# Designing a nanobody against the protease Prp

The surface this nanobody covers on Prp, a ribosomal processing cysteine protease from Mesoaciditogaceae, spans several strands and a neighbouring helix.

Target sequence: MTRCDFFLESGEYIGFKISGHVGLGVKGKDLVCASVSALSQSTLIGLNEVLKMDIDYKIEDGMIECHLKESNECAQKIVSTLHRTLDQLSKQYPKNVSVFGTEVKR

Starting nanobody: QVQLQESGGGLVQAGSSLRLACAATGSIRSFRSLGWYRQAPGKQRGMVAIINNNDITIYADSVKGRFTISRDNAKNTVYLQMNSLKPEDTATYYCHALRYRLPPRPGAFDVYWGQGTQVTVSS

Backbone model:
């Protein structure tokens, strides 16, 4: 199960974390893992390399975590694209992907 | 237009159970995320439980095994079953919902909070 957590403050993204068991064993699971990995990496590239934002991120075995130090409209659109795309993927593969939005205080 | 209203709070003794309910004025199927948060005096509001569109749940560590979130789409209601209550569970409990904003409005989410219901657990 790949778990996708999106962290919000008053409805705006402040970070996300994608983690869990991915891409091992069954053929269908490999495709889902590759899709989640590609989408997550594309999002980090958009934030860091394209927008030139100063973000905190970690990439470890089975885990990608990102924290936004600042907010702007373009960053919100990029993270929202990831979130909504993963939502659609979770509807297609509900046993493989779960997505949560959590309100936090900064 | 959407409103959330909590009910079921009260004063109970430690070890007791309570069931909170949060009624919505619209379909709860439209919400991306439904949950319960709580705030004790002098503390920040924190997550208690969240249920997603696929009925998968997450809980704060302090309530795992004691609390259960659920929903009834026909009644447009989300519940929090609270068992084995402790004095540390004393707080105002808030219902929370997120819905994706629809074009043309900017921003990611419409955020909805209830007004809160008090739970007090005496020793």
């Amino acid at each position: 199960m790949t778990r996708c957590d999106f962290f919000l403050e008053s409805g705006e993204y402040i970070g996300f974390k994608i983690s869990g068991h991915v891409g091992l064993g069954v053929k269908g699971k490999d495709l889902v893992c590759a899709s989640v990995s590609a989408l997550s990496q594309s999002t980090l590239i958009g934030l860091n390399e394209v927008l030139k934002m100063d973000i905190d991120y970690k990439i470890e075995d089975g885990m990608i975590e990102c924290h936004l130090k600042e907010s702007n409209e373009c960053a919100q659109k990029i993270v929202s694209t990831l979130h909504r795309t993963l939502d659609q993927l979770s509807k297609q593969y509900p046993k493989n992907v779960s997505v949560f939005g959590t309100e936090v205080k900064r | 237009q959407v409103q959330l209203q909590e009910s079921g709070g009260g004063l109970v003794q430690a070890g007791s159970s309570l069931r909170l309910a949060c009624a919505a004025t619209g379909s709860i199927r439209s919400f991306r995320s439904l949950g319960w948060y709580r705030q004790a005096p002098g503390k920040q509001r924190g997550m208690v439980a969240i249920i997603n569109n696929n009925d998968i749940t997450i809980y704060a560590d302090s309530v795992k095994g004691r609390f259960t979130i659920s929903r009834d789409n026909a009644k447009n209601t989300v519940y929090l079953q609270m068992n084995s209550l402790k004095p540390e569970d004393t707080a105002t409990y808030y219902c929370h919902a997120l819905r994706y904003r629809l074009p043309p409005r900017p921003g990611a989410f419409d955020v909805y909070w209830g007004q809160g219901t008090q739970v007090t657990v005496s020793s």

Residues are numbered sequentially along each chain, not by an antibody scheme. Every structure and binding effect here is computed, not measured. Each design makes replacements in the nanobody and is compared with the incumbent, the best so far.

## Ile56Met

If we introduce Ile56Met, does predicted binding go down? Yes, it drops sharply. In CDR2, Ile56 rests against target Phe100; with methionine, no reliable complex emerges. The stiffer, branched side chain may suit this ring better.

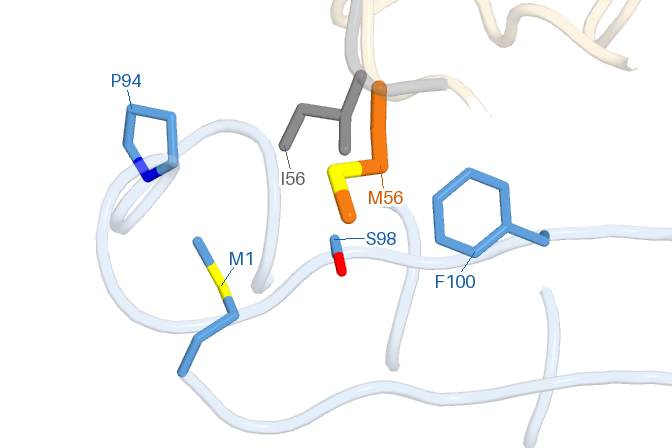
Ile56Met overlaid on the earlier pose near target Pro94, Ser98 and Phe100, with the old side chain gray, the new orange and the target blue. The close-ups each come from a single predicted structure, whose polar contacts are dashed; some don't hold up in repeat predictions, and the text doesn't count them.

## Arg32Gln

How does Arg32Gln fare in the prediction? It fares better and becomes the incumbent. This CDR1 position trades a salt bridge with target Asp87 for a glancing touch, so the contacts leave the gain unexplained.

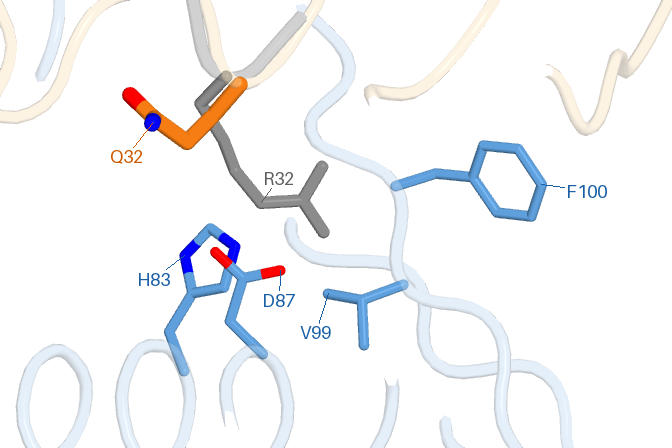
Arg32Gln beside target His83, Asp87, Val99 and Phe100.

## Pro106His

Suppose someone swaps in Pro106His: is that a predicted upgrade? No, more of a wash, and the incumbent stays. In CDR3, proline only grazes target Glu73 and histidine finds no lasting partner, though hydrogen bonds appear elsewhere, to target Ser90 and Gly11.

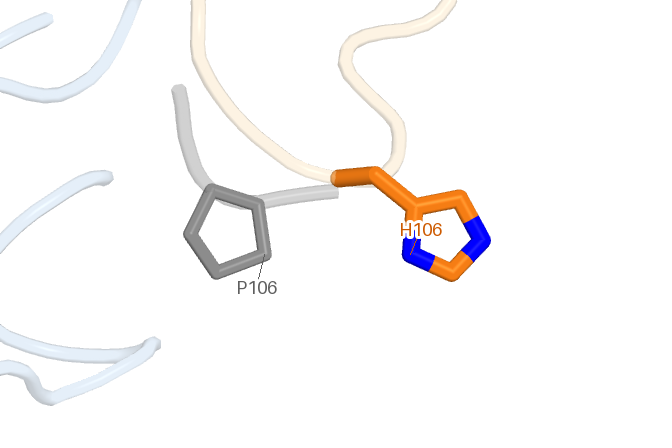
Pro106His, with the old binder overlaid on the new pose and no target residue close enough to draw.

## Ser33Arg, Arg101Ser, Gly107Ala, Phe109Leu

Is predicted binding worse or better with these replacements? Much worse, with no dependable pose. In the incumbent, Ser33 hydrogen-bonds to target Gly101's backbone, Arg101's backbone bonds to target Arg84, and Phe109 lies against target Leu8, Tyr13 and His83. Arginine may crowd serine's place, but no replacement is isolated.

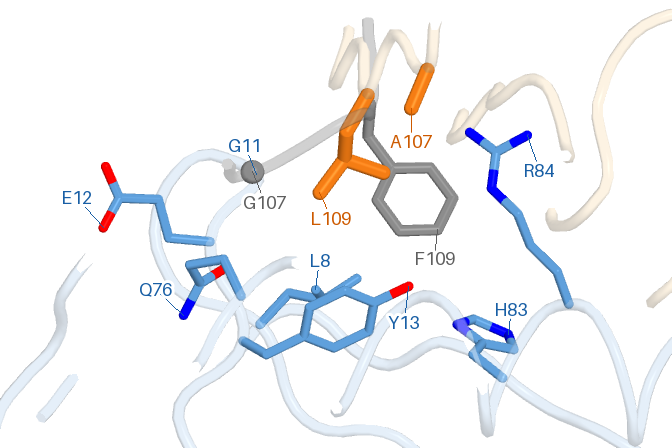
Phe109Leu and Gly107Ala overlaid on the earlier pose near target Leu8, Tyr13 and His83.

## Asn54Ile, Ile56Phe, Tyr100Phe, Pro106Asn

True or false: this set costs predicted binding. True, a great deal, and the complex becomes uncertain. Asn54 and Pro106 are peripheral, whereas Ile56 meets target Phe100 and Tyr100 hydrogen-bonds to target His83 and Asp87. The responsible change cannot be singled out.

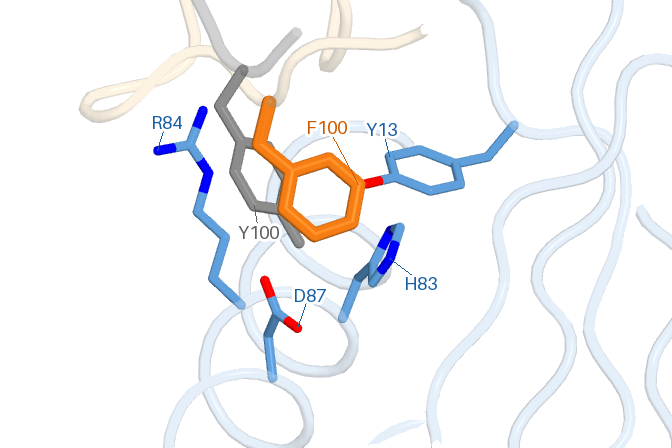
Tyr100Phe overlaid on the earlier pose near target His83, Arg84 and Asp87.

## Phe109Arg

Does Phe109Arg improve predicted recognition? No, recognition worsens greatly, leaving no convincing pose. The CDR3 ring sits against target Leu8, Tyr13 and His83, a largely nonpolar patch that probably accommodates a charge poorly.

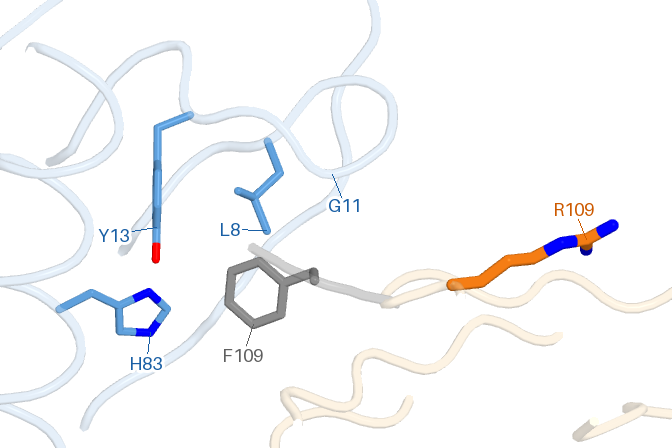
Phe109Arg overlaid on the earlier pose near target Leu8, Tyr13 and His83.

## Gln32Thr, Ile56Met, Phe109Tyr, Val111Thr

If we introduce these together, does predicted binding go down? Yes, it drops. Both threonines only brush the target. Met56 does reach target Phe100 here, so methionine can fit. Tyr109 gains target Gly11 but loses His83, while Leu98 leaves target Leu8 and Tyr100 loses its bond to target Asp87, suggesting a shifted CDR3.

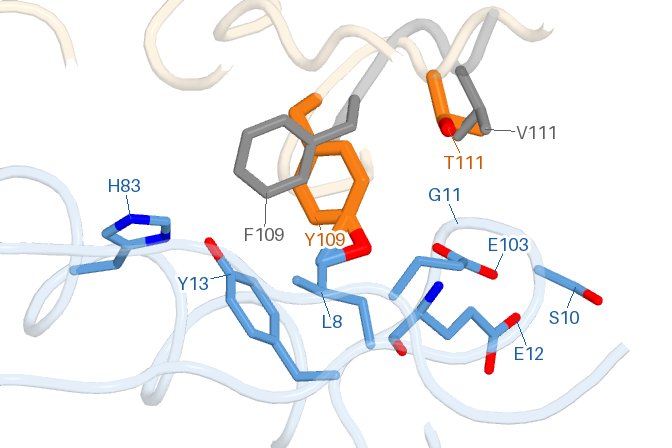
Phe109Tyr and Val111Thr near target Leu8, Gly11, Tyr13 and His83.

## Ser33Leu, Pro106Lys, Gly107Leu, Val111Tyr

How does this variant fare in the prediction? Far worse, without a trustworthy complex. Every replacement adds bulk, but only Ser33 starts with a firm contact, to target Gly101's backbone. Leucine's side chain cannot make that hydrogen bond, which may contribute.

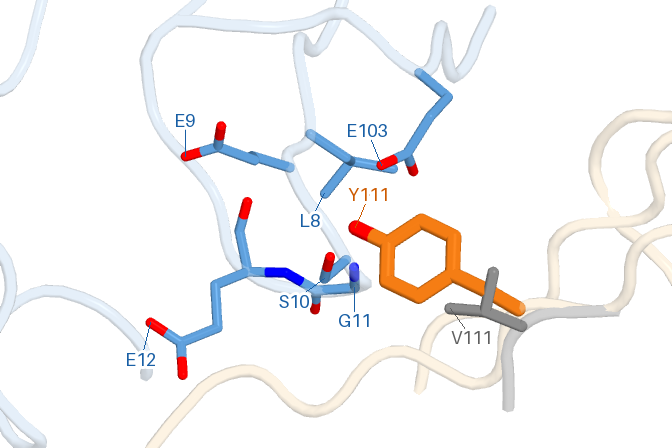
Val111Tyr overlaid on the earlier pose near target Ser10, Gly11 and Glu103.

## Phe109Pro

Suppose someone swaps in Phe109Pro: is that a predicted upgrade? No, it is about even, and the incumbent stays. Proline keeps target Tyr13 but gives up Leu8 and His83. New contacts, from Pro106 to target Lys77 and Gly107's backbone to target Ser80, may offset the losses.

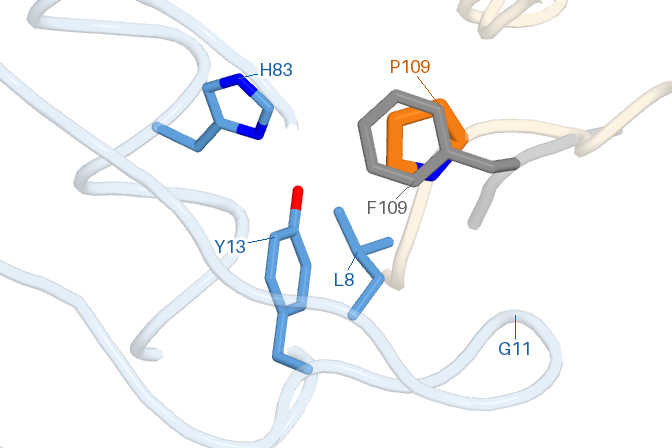
Phe109Pro beside target Leu8, Tyr13 and His83.

## Asn52Leu, Ile58Met, Arg101Gly, Phe109Ile

Is predicted binding worse or better with this combination? Far worse, with no credible pose. Asn52 hydrogen-bonds to target Val99's backbone, which leucine's side chain cannot do. Yet Ile58, against target Arg3 and Phe100, changes too, as do the CDR3 contacts at 101 and 109, so the cause stays open.

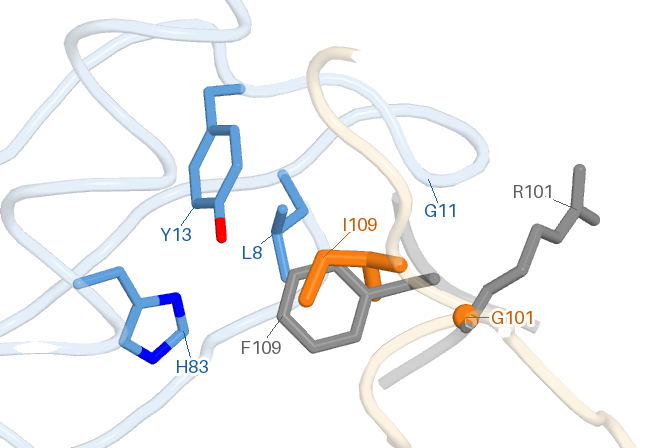
Phe109Ile and Arg101Gly near target Leu8, Tyr13 and His83.

## Asn53Gly

True or false: Asn53Gly costs predicted binding. False; binding is retained, and the incumbent stays. This CDR2 asparagine merely skims target Asp87 and Lys91, so glycine has little to lose, and neighbouring Asn54 gains a bond to target Ser90's backbone.

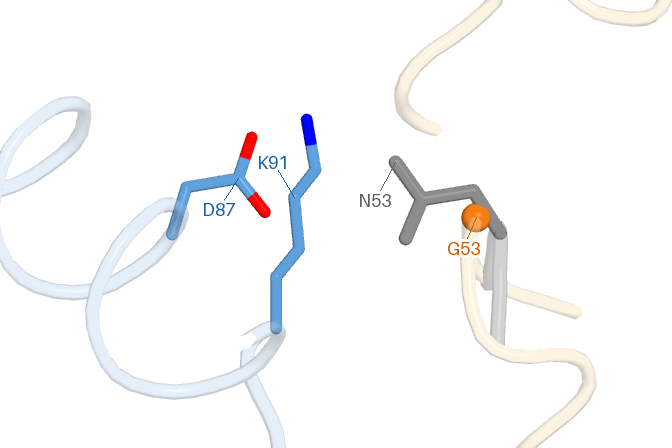
Asn53Gly beside target Asp87 and Lys91.

## Tyr100Phe

Does Tyr100Phe alone improve predicted recognition? Yes, and it becomes the incumbent. Removing the hydroxyl ends the hydrogen bonds to target His83 and Asp87, but the ring still lies against both and against Arg84. Asn53 now bonds to target Asp87, Asn54 bonds to target Ser90, and Ile56 reaches target Ser98, although His96 leaves target Glu103. The ring's packing seems to matter more than its hydroxyl.

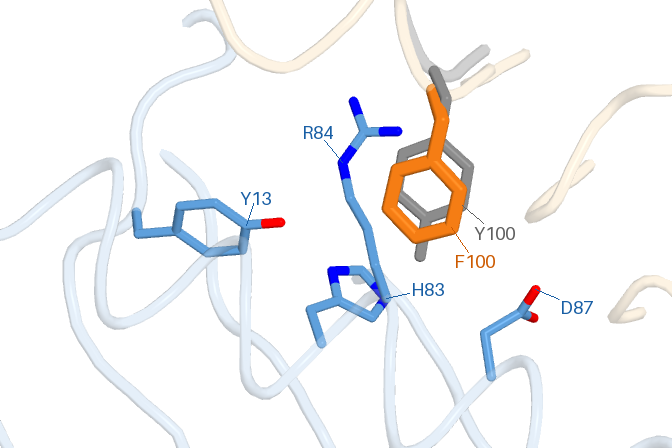
Tyr100Phe beside target His83, Arg84 and Asp87.

## Ser33Lys, Ile50Gly, Ile58Thr, Leu98Val

If we introduce this group, does predicted binding go down? Yes, steeply, and no pose is reliable. Ser33 lengthens, while side chains shrink at Ile50 (against target Thr102), Ile58 (target Arg3 and Phe100) and Leu98 (target Leu8 and Gly101). Together they plausibly spoil the fit along the strands.

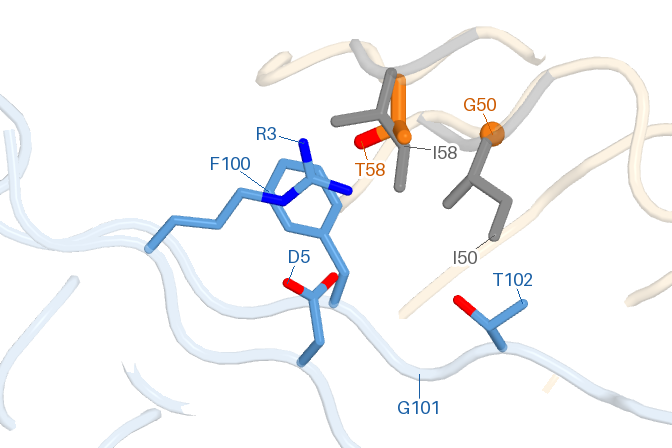
Ile58Thr and Ile50Gly overlaid on the earlier pose near target Arg3, Phe100 and Thr102.

## Asn53Lys, Ile58Leu, Arg101Asp, Val111Ser

How does this design fare in the prediction? It fares worse. Leu58 and Asp101 preserve the old contacts, and Ser111 gains a hydrogen bond to target Glu103. Lys53 forms a salt bridge with target Asp87 but also approaches the like charge of target Lys91. That repulsion, and CDR2's lost contacts with target Ser90 and Ser98, may outweigh the gains.

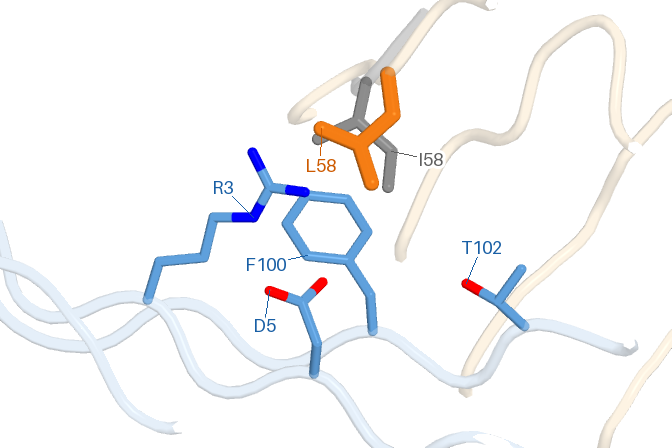
Ile58Leu beside target Arg3, Phe100 and Thr102.

## Gln32Asp, Ile58Met, Phe100Pro, Phe109Tyr

Suppose someone swaps these in: is that a predicted upgrade? No, a large downgrade. Met58 keeps its partners, and Tyr109 exchanges target Tyr13 for hydrogen bonds to Gly11 and His83. Likelier liabilities are Asp32, which puts negative charge near target Asp87, and Pro100, which only grazes target Arg84 where the ring covered the helix.

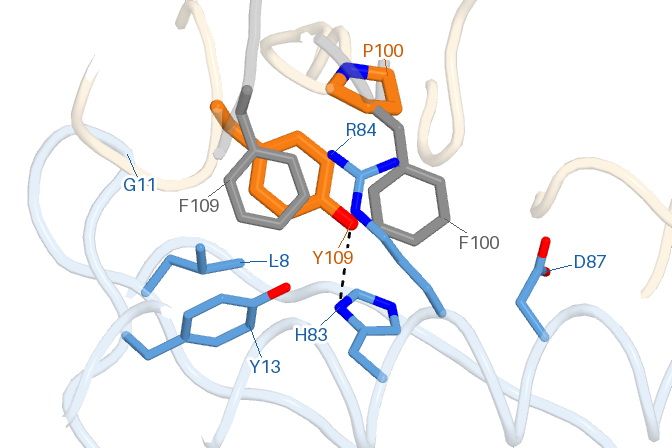
Phe109Tyr and Phe100Pro near target Leu8, His83, Arg84 and Asp87.

## Asn54Arg, Ile56Pro, Phe109Leu, Val111Ile

Is predicted binding worse or better with these changes? Much worse, with no dependable complex. They alter Asn54's bond to target Ser90, Ile56's seat on target Ser98 and Phe100, and Phe109's patch around target Leu8. Proline may distort CDR2, though its effect is not isolated.

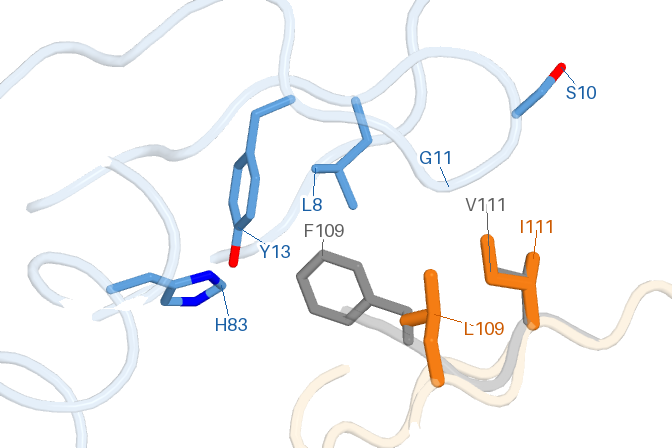
Phe109Leu and Val111Ile overlaid on the earlier pose near target Leu8, Gly11 and Tyr13.

## Arg101Val, Leu102Gln, Phe109Ile, Val111Ala

True or false: these CDR3 replacements cost predicted binding. False; the design gains binding and becomes the incumbent. Val101 keeps the backbone bond to target Arg84, Ile109 still meets target Leu8 and Tyr13, and positions 102 and 111 have little or no contact. His96 regains target Glu103, while Ile56 loses target Ser98. Removing a positive charge near target Arg84 may help, but the credit is shared.

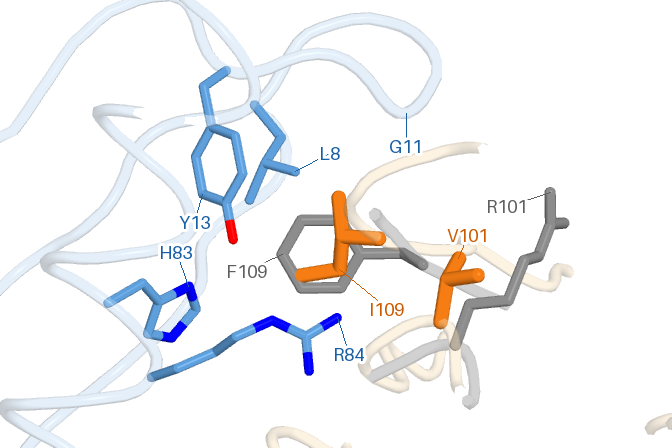
Phe109Ile and Arg101Val near target Leu8, Tyr13 and Arg84.

## What this target wants

The best design carries Arg32Gln, Tyr100Phe, Arg101Val, Leu102Gln, Phe109Ile and Val111Ala, and is predicted to bind far better than the starting nanobody, with a confidently modelled interface.

Final sequence: QVQLQESGGGLVQAGSSLRLACAATGSIRSFQSLGWYRQAPGKQRGMVAIINNNDITIYADSVKGRFTISRDNAKNTVYLQMNSLKPEDTATYYCHALRFVQPPRPGAIDAYWGQGTQVTVSS

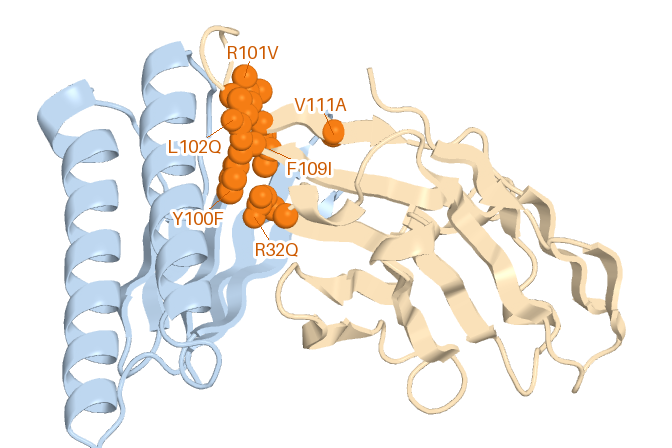
The final complex, with the target pale blue, the binder pale orange and changed side chains as orange spheres.

Along the strands, the predictions favor keeping compact polar groups that bond to the target backbone: Ser33 to Gly101 and Asn52 to Val99. They also favor nonpolar cover, with Ile56 and Ile58 on target Phe100, Met47 and Ile50 on target Thr102, and Leu98 on target Leu8. Tyr37, His96 and Trp113 surround target Glu103. Most of these positions are never varied alone, so their requirements are inferred.

On the helix, the predictions favor phenylalanine at binder position 100 against target His83, Arg84 and Asp87, with Asn53 and Asn54 bonding to target Asp87 and Ser90. Position 101 contributes through its backbone. Position 109 suits a nonpolar side chain reaching target Tyr13, and it need not be aromatic.

The predictions argue against arginine at 109 and methionine at 56 and, less directly, against bulk at 33 or proline at 100. They also discourage chasing target Asp87 with charge: neutral glutamine outperforms arginine at 32, and the designs placing lysine or aspartate beside it both fall behind.